Target, the C-terminal domain of human glutathione S-transferase P: DQQEAALVDMVNDGVEDLRCKYISLIYTNYEAGKDDYVKALPGQLKPFETLLSQNQGGKTFIVGDQISFADYNLLDLLLIHEVLAPGCLDAFPLLSAYVGRLSARPKLKAFLASPEYVNLPI

Starting binder, an antibody Fv: VH: QVQLVQSGAEVKKPGASVKVSCKAFGYTFTYYFIHWVRQAPGQGLEWVGWIWLRYGLTNYAQKFQGRVTMTRDTSISTAYMELSRLRSDDTAVYYCARQPNGNPFLLMLDYWGQGTMVTVSS VL: DIQMTQSPSSVSASVGDRVTIACRASQSISIFLNWYQQRPGKAPQLLIYAASNLQSGVPSRFSGSGSGTDFTLTINSLQPEDFATYYCQQGVGGTSTFGGGTKLEIK

Co-folded model of the target and the binder:
Amino acid sequence: DQQEAALVDMVNDGVEDLRCKYISLIYTNYEAGKDDYVKALPGQLKPFETLLSQNQGGKTFIVGDQISFADYNLLDLLLIHEVLAPGCLDAFPLLSAYVGRLSARPKLKAFLASPEYVNLPI
Amino acid sequence: QVQLVQSGAEVKKPGASVKVSCKAFGYTFTYYFIHWVRQAPGQGLEWVGWIWLRYGLTNYAQKFQGRVTMTRDTSISTAYMELSRLRSDDTAVYYCARQPNGNPFLLMLDYWGQGTMVTVSS
Amino acid sequence: DIQMTQSPSSVSASVGDRVTIACRASQSISIFLNWYQQRPGKAPQLLIYAASNLQSGVPSRFSGSGSGTDFTLTINSLQPEDFATYYCQQGVGGTSTFGGGTKLEIK
Repeated sequence: DQQEAALVDMVNDGVEDLRCKYISLIYTNYEAGKDDYVKALPGQLKPFETLLSQNQGGKTFIVGDQISFADYNLLDLLLIHEVLAPGCLDAFPLLSAYVGRLSARPKLKAFLASPEYVNLPI
Repeated sequence: QVQLVQSGAEVKKPGASVKVSCKAFGYTFTYYFIHWVRQAPGQGLEWVGWIWLRYGLTNYAQKFQGRVTMTRDTSISTAYMELSRLRSDDTAVYYCARQPNGNPFLLMLDYWGQGTMVTVSS
Repeated sequence: DIQMTQSPSSVSASVGDRVTIACRASQSISIFLNWYQQRPGKAPQLLIYAASNLQSGVPSRFSGSGSGTDFTLTINSLQPEDFATYYCQQGVGGTSTFGGGTKLEIK
């Protein structure tokens, strides 16, 4: 519905904000910036834990009761951060369970590799 | 301190399967990826795939899709690669190698096992 | 798939020489290229990551450069232990491709 579509857009905007910071670190400032980025990461992730808690106790999806593009976008963001800083989700039980739950879905790899998904270096 | 120790050499007939193990020491096993790379006698390195040890997610080179399965047992810090329907051109040394945390676009392999010779002959 | 082309396939050199090995990607991989050394009968070892960063414990006579599609490994003042095969490798897009290797032999 209209309210859910607005929430999906808001989640995607928040995901994109953090992704831009991540891309900047990876391509332009990795050696000098990694430690500070990782130190700031809990504060960047906490809003997503909060959002998840506000939707059916975090037991389903980020918005509503059906999986959406926002879930795939958020999942990818979380997975690349688990590569960058293993254990970064340990303090976020809802995000941790969410990643585990969604990662078990067979279509994950196909979506993350899709052309709709900006994942290429410059 | 970081060390990857692989299982011993195998001799197999065409059509059989082989399962190679890779036991990790000296680090937090589940925070990393394990890659498998093979090298036929006198040839270069060929990537087979990786497993994300925390989540059990895998990614295989297209050439091996349908014939390779990568698994792990986190209780004993051990990764496995099983290759089925063996052919004579699967004869190679099979290496496991660790991808450290960090930039997901690097896939750098900082520690390697000693290799496992798999010989497929009739 | 991103293909990695190494040149030359082999090179003969003397102790003390400077050697340059090239690696070319079929499309841009930014700086996300790694170099490995493999001595005969041994597993490969990581030498350089992200085009130009030396792995811990690698002698300073090794250096890497390049970005985009063209990359170079340089060995200054070759030592006897440097006679080995060298591989470049990329992993953009979650899969990996190695170059064909360059065998460095004693002249």

The site is mostly helical. It combines nonpolar and aromatic target residues (Ile26, Tyr27, Tyr30, Leu79, Val83) with the acidic Glu82 and Asp90 and a loop at Pro86 and Gly87. Binder residues are marked VH or VL, and numbering is sequential along each chain. All structures and binding effects here come from computation, not measurement. Each variant is made from the parent, the best design so far. The first parent is the starting binder, which has no reliably predicted position on the target.

Problem: How should VH P104I + VL S30W rank against the parent in binding the target?

Solution: Below it, by prediction. CDR-H3 loses a rigid proline and CDR-L1 gains a bulky ring, but neither design docks convincingly, so contacts cannot explain the result. The parent stays.

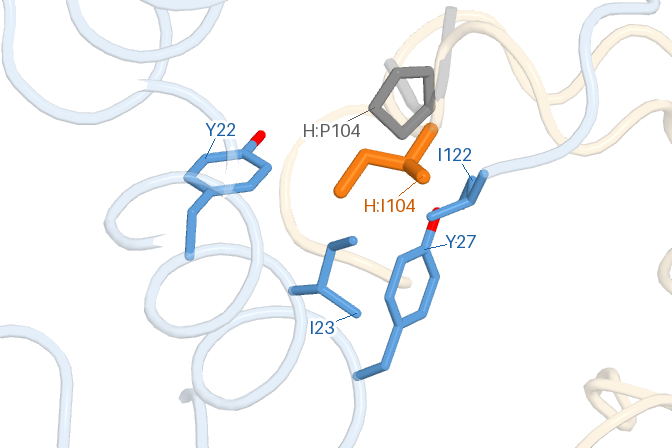
VH P104I near target Tyr22, Ile23, Tyr27 and Ile122, with the parent laid onto the variant's pose (old side chain gray, new orange, target blue). Each close-up shows one of several predicted models, with close polar atoms joined by dashes; the discussion ignores those that don't recur across predictions.

Problem: Say we engineer VH N103F + VL N53G into the binder. Gain, loss, or no real change?

Solution: A predicted loss. Polar asparagines give way to an aromatic ring in CDR-H3 and a flexible glycine in CDR-L2. The pose remains uncertain, and neither mutation is kept.

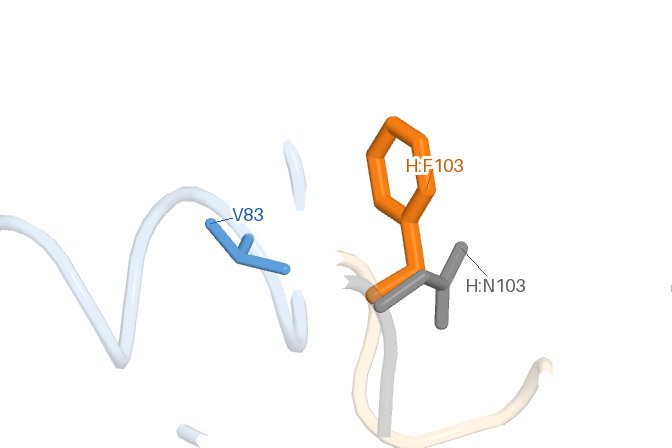
VH N103F beside target Val83, with the parent overlaid on the new pose.

Problem: Does VH W52R+N101P+N103P+F105L reduce affinity for the target?

Solution: No, predicted affinity stays about as it is. A charge in CDR-H2 and a more proline-rich CDR-H3 leave the binding mode unresolved, and the parent is retained.

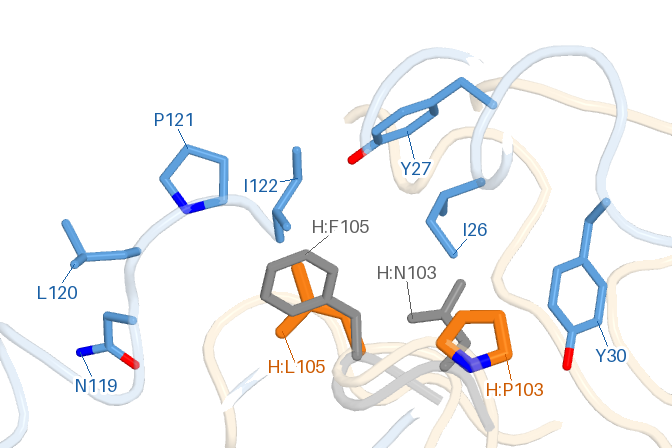
VH F105L and N103P, with target Ile26, Tyr27, Tyr30 and Ile122.

Problem: Describe how VH W52I+L57N+N101A+N103W binds compared with the parent.

Solution: It is predicted to bind more weakly and is set aside. CDR-H2 loses a tryptophan while CDR-H3 gains one, with no dependable interface to interpret.

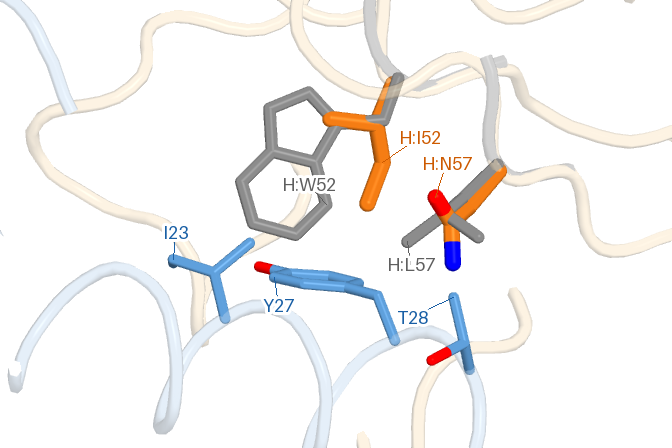
VH W52I and L57N near target Ile23, Tyr27 and Thr28, parent superimposed.

Problem: Say what VH F33W+W52L+N101Y does to the interaction.

Solution: It loosens the modelled interaction. Redistributing aromatic bulk across the three VH loops yields no settled pose, and the mutations are dropped.

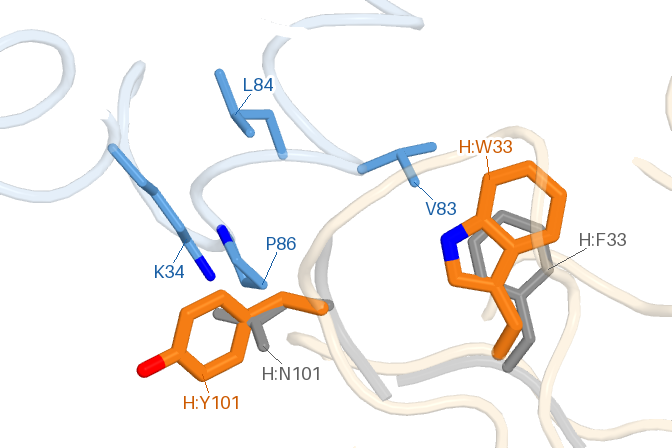
VH N101Y and F33W, with target Lys34, Val83, Leu84 and Pro86.

Problem: How should VH W52Y+G102D rank against the parent?

Solution: Below it in predicted binding, so the parent stands. VH 52 takes a smaller ring, and VH 102 trades backbone freedom for a negative charge. The placement is too uncertain to say which matters.

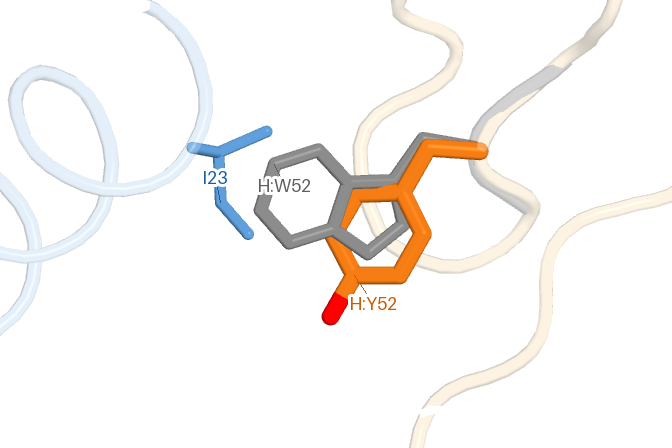
VH W52Y beside target Ile23, parent superimposed.

Problem: Suppose we introduce VH F33K+W52Y+T58E+N103F. Gain, loss, or no real change?

Solution: A computed loss. With opposite charges added to CDR-H1 and CDR-H2 and two aromatic substitutions, the binder still finds no clear position. Nothing carries forward.

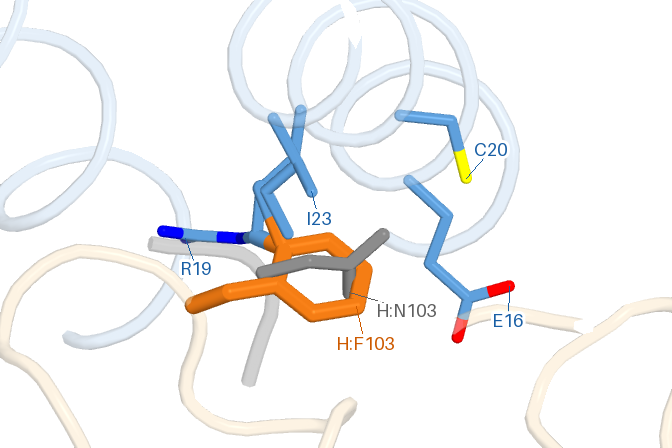
VH N103F near target Glu16, Arg19, Cys20 and Ile23, parent superimposed.

Problem: Does VH Y55S+P104Y reduce affinity for the target?

Solution: Yes, it reduces predicted affinity and is discarded. CDR-H2 gives up a tyrosine and CDR-H3 exchanges a proline for one, again without trustworthy contacts.

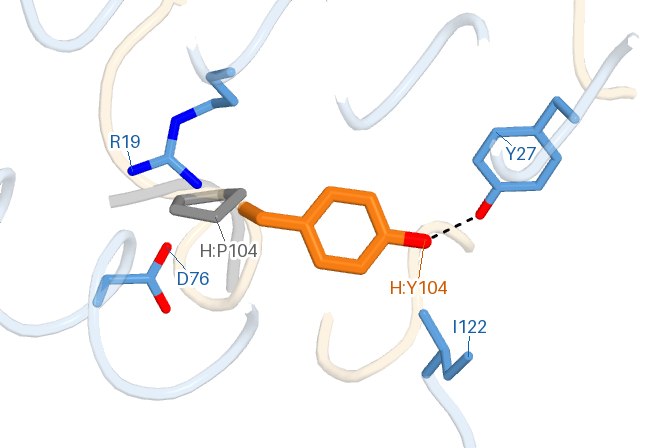
VH P104Y near target Arg19, Tyr27, Asp76 and Ile122, parent superimposed.

Problem: Describe how VH R54K+P100A binds compared with the parent.

Solution: It is predicted to bind far more tightly and becomes the parent. A well-defined pose appears, in which VH Lys54 of CDR-H2 forms a salt bridge with target Glu82. VH Ala100 makes no lasting target contact. Arginine is also positive, so charge alone is not the explanation. Lysine may fit the space better, or removing the proline may let CDR-H3 take a suitable shape; the two effects cannot be separated here.

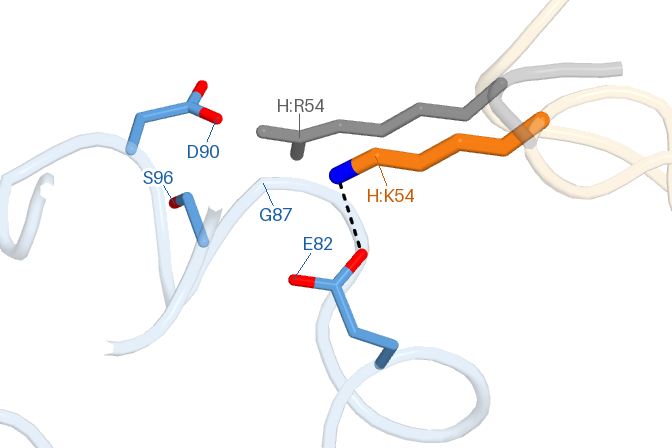
VH R54K, with target Glu82, Gly87, Asp90 and Ser96.

Problem: Say what VH W52R+L107I + VL S30Y+S96V does to the interaction.

Solution: It greatly loosens the predicted interaction, and the parent stays. In the parent, VH Trp52 rests against target Leu79, Glu82 and Val83, while the other three positions have no steady contact. The variant loses its defined pose. It is tempting to blame the missing tryptophan, but four simultaneous mutations do not establish that.

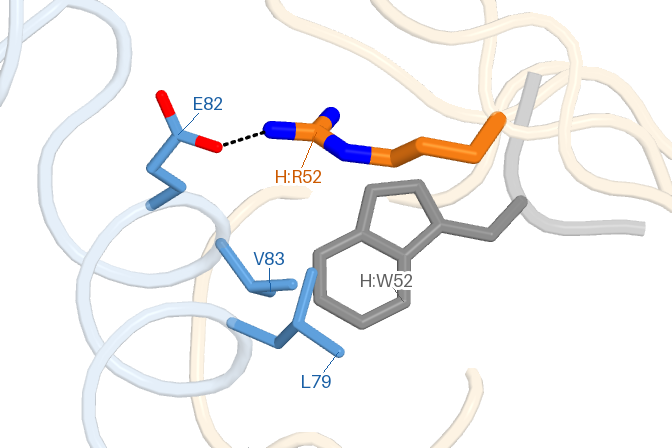
VH W52R, with target Leu79, Glu82 and Val83.

Problem: How should VH W52R+N103P+F105P + VL S30Y rank against the parent?

Solution: Above it in predicted binding, making it the new parent. VH Arg52 covers less of the target than tryptophan does, but still lies against Leu79 and adds a hydrogen bond to its backbone. VH Pro103 gives up the backbone hydrogen bond that Asn103 makes to target Tyr30, keeps the packing there and also reaches Ile26. VH Pro105 retains only target Ile122, whereas Phe105 also covers Ile26 and Tyr27.

VL Tyr30 now meets target Tyr27 and hydrogen-bonds to its backbone, where the short serine has no steady contact. VH Tyr55 also picks up target Ser103. Since VH W52R and VL S30Y occur in the previous variant too, their company evidently matters. Perhaps the prolines shape CDR-H3 while leaving target Tyr27 free for VL.

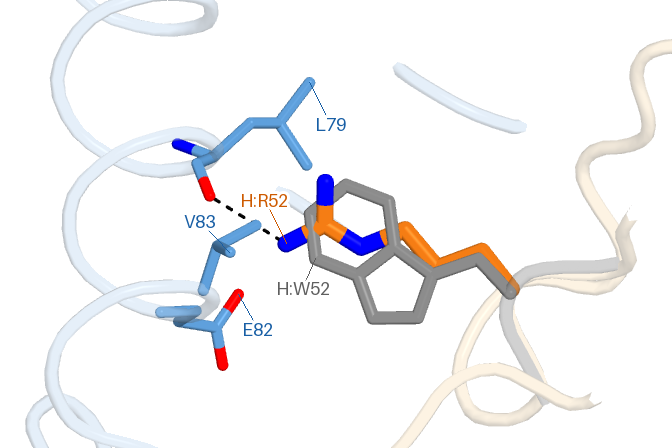
VH W52R beside target Leu79, Glu82 and Val83.

Problem: Say we engineer VH F33N+N101P+L107R into the binder. Gain, loss, or no real change?

Solution: A predicted gain, and all three carry forward. The contacts do not explain it. VH Asn33 only grazes target Val83, against which phenylalanine packs; VH Pro101 sits on target Pro86 as asparagine does; and VH 107 stays out of steady contact. Further stiffening of CDR-H3 is one possible reason.

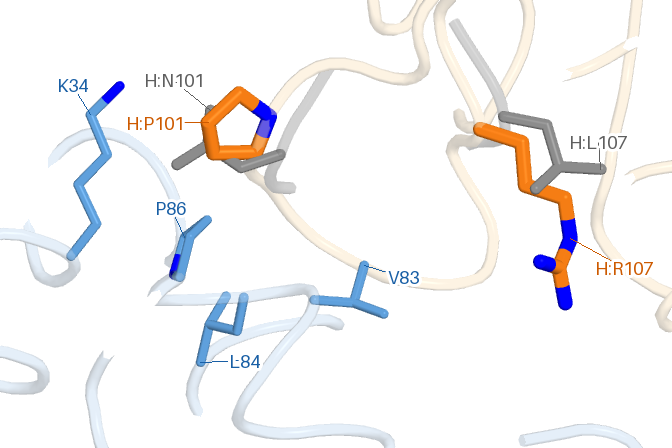
VH N101P and L107R, with target Lys34, Val83, Leu84 and Pro86.

Problem: Does VH R107I + VL I31K reduce affinity for the target?

Solution: No, computed affinity is essentially unchanged, and the parent remains. Neither position engages the target consistently, before or after. Elsewhere, VH Tyr31 gains packing against target Asp90, VH Lys54 hydrogen-bonds to target Ser96, and VH Asn59 meets target Val118, all without a clear benefit.

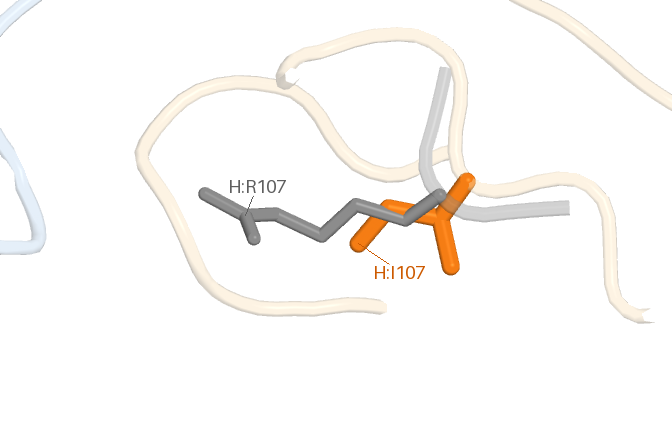
VH R107I, with no target residue near enough to draw.

Problem: Describe how VH Y31N+R52Y+P105L + VL Y30G binds compared with the parent.

Solution: It is expected to bind far more weakly and is rejected. In the parent, VH Tyr31 lies over target Pro86 and Gly87 and hydrogen-bonds to Asp90, and VH Pro105 now rests on target Ile26. VH Arg52 and VL Tyr30 hold target Leu79 and Tyr27 respectively, each through packing and a hydrogen bond to the backbone. The variant has no reliable pose, plausibly because several separate anchors change at once.

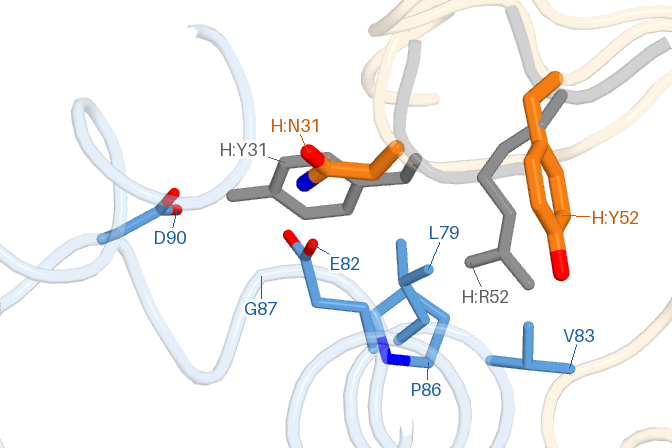
VH Y31N and R52Y, with target Leu79, Glu82, Val83, Pro86, Gly87 and Asp90.

Problem: Say what VH L53P+R107I + VL I31K+S96V does to the interaction.

Solution: It slightly tightens the modelled interaction, and the variant becomes the parent. None of the four positions has a steady target contact in either design. VH Lys54 gains a hydrogen bond to target Ser96, while VL Phe32 loses its packing against target Ile26.

That hydrogen bond also appears with VH R107I + VL I31K alone, which ranks level, so it is not a sufficient explanation. The additions here are VH L53P and VL S96V. They may act indirectly, for instance through proline steadying CDR-H2 between Arg52 and Lys54.

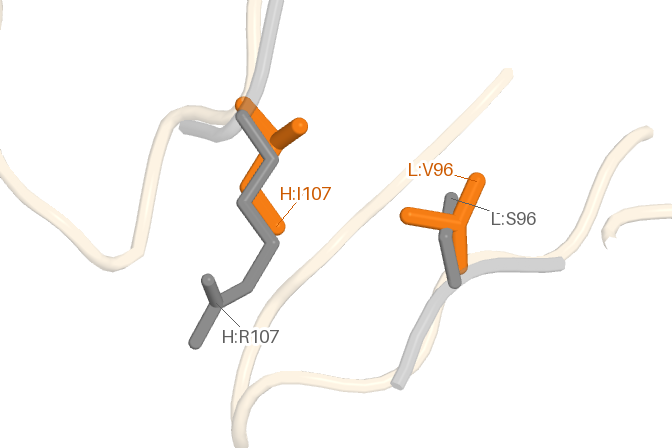
VH R107I and VL S96V, with no target residue near enough to draw.

Problem: How should VH N33F+P101G + VL G93H rank against the parent?

Solution: About level in predicted binding, so the parent is kept. VH Phe33 restores packing against target Val83. VL His93 hydrogen-bonds to the backbone of target Val118, which glycine merely brushes, and VL Phe32 regains target Ile26. However, VH Gly101 replaces proline's packing on target Pro86 with glancing contacts, and VH Leu57 leaves target Leu79, Ser103 and Leu112. The gains and losses may cancel.

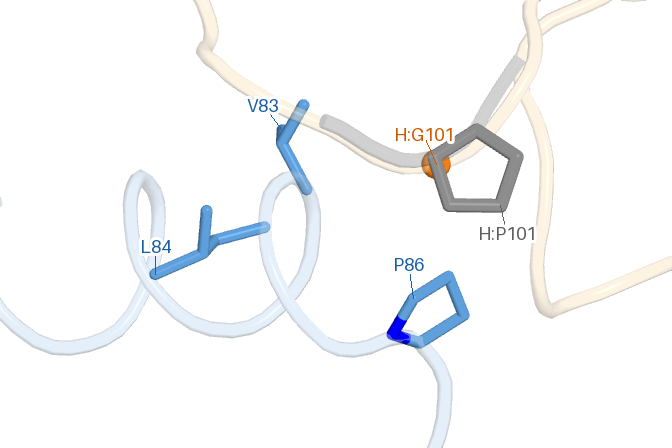
VH P101G, with target Val83, Leu84 and Pro86.

Problem: Suppose we introduce VH Y32V+G102L+P103Y+P104I. Gain, loss, or no real change?

Solution: A large predicted loss, and the parent stands. In the parent, VH Tyr32 leans on target Pro86, and VH Gly102 shares a main-chain hydrogen bond with target Val83. VH Pro103 fits against target Ile26 and Tyr30, and VH Pro104 against target Tyr22, Ile80 and Val83. The variant can no longer be placed with confidence. Larger side chains probably crowd or reshape this compact loop, though the missing tyrosine may contribute too.

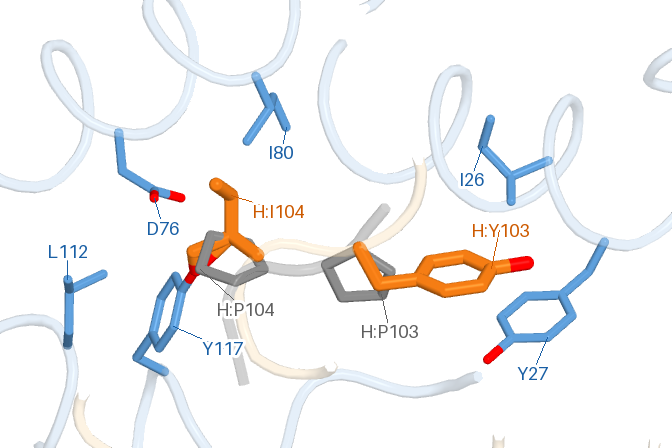
VH P104I and P103Y near target Ile26, Tyr27, Asp76 and Ile80, parent superimposed.

The best design overall carries VH F33N+W52R+L53P+R54K+P100A+N101P+N103P+F105P+L107I and VL S30Y+I31K+S96V. It is predicted to bind far better than the start, with a confidently modelled interface.

Final sequence: VH: QVQLVQSGAEVKKPGASVKVSCKAFGYTFTYYNIHWVRQAPGQGLEWVGWIRPKYGLTNYAQKFQGRVTMTRDTSISTAYMELSRLRSDDTAVYYCARQAPGPPPLIMLDYWGQGTMVTVSS VL: DIQMTQSPSSVSASVGDRVTIACRASQSIYKFLNWYQQRPGKAPQLLIYAASNLQSGVPSRFSGSGSGTDFTLTINSLQPEDFATYYCQQGVGGTVTFGGGTKLEIK

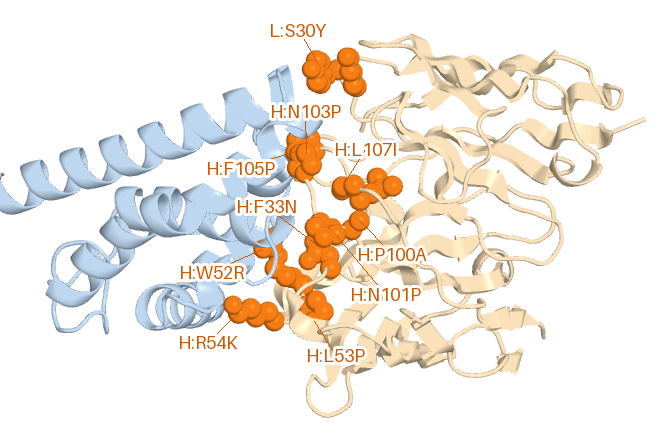
The whole final complex, target pale blue and binder pale orange, with side chains that differ from the start as orange spheres.

The predictions favor a compact, proline-rich CDR-H3 against this target's nonpolar surface. VH Pro101 meets target Pro86, and VH Pro103, Pro104 and Pro105 together cover target Tyr22, Ile26, Tyr30, Ile80 and Val83. Between them, VH Gly102 brings its backbone close enough to hydrogen-bond with that of target Val83.

In CDR-H2, they favor positive side chains beside hydrophobic ones. VH Lys54 pairs with target Glu82 and hydrogen-bonds to Ser96, while VH Arg52 reaches the backbone of target Leu79. VH Tyr55 also bonds to target Glu82 and, with VH Leu57, packs around target Leu79. Aromatic rings complete the interface: VH Tyr31 and Tyr32 at target Pro86, the former also bonding to target Asp90, and VL Tyr30 and Phe32 at target Tyr27.

The predictions argue against replacing VH Gly102 or Pro104, putting an aromatic ring at VH 103, or removing several anchors together, since every variant that does so ranks below its parent. Because all mutations come in groups, these preferences apply to combinations: VH Arg52, for example, accompanies a level result, a large loss and a gain, depending on the residues around it.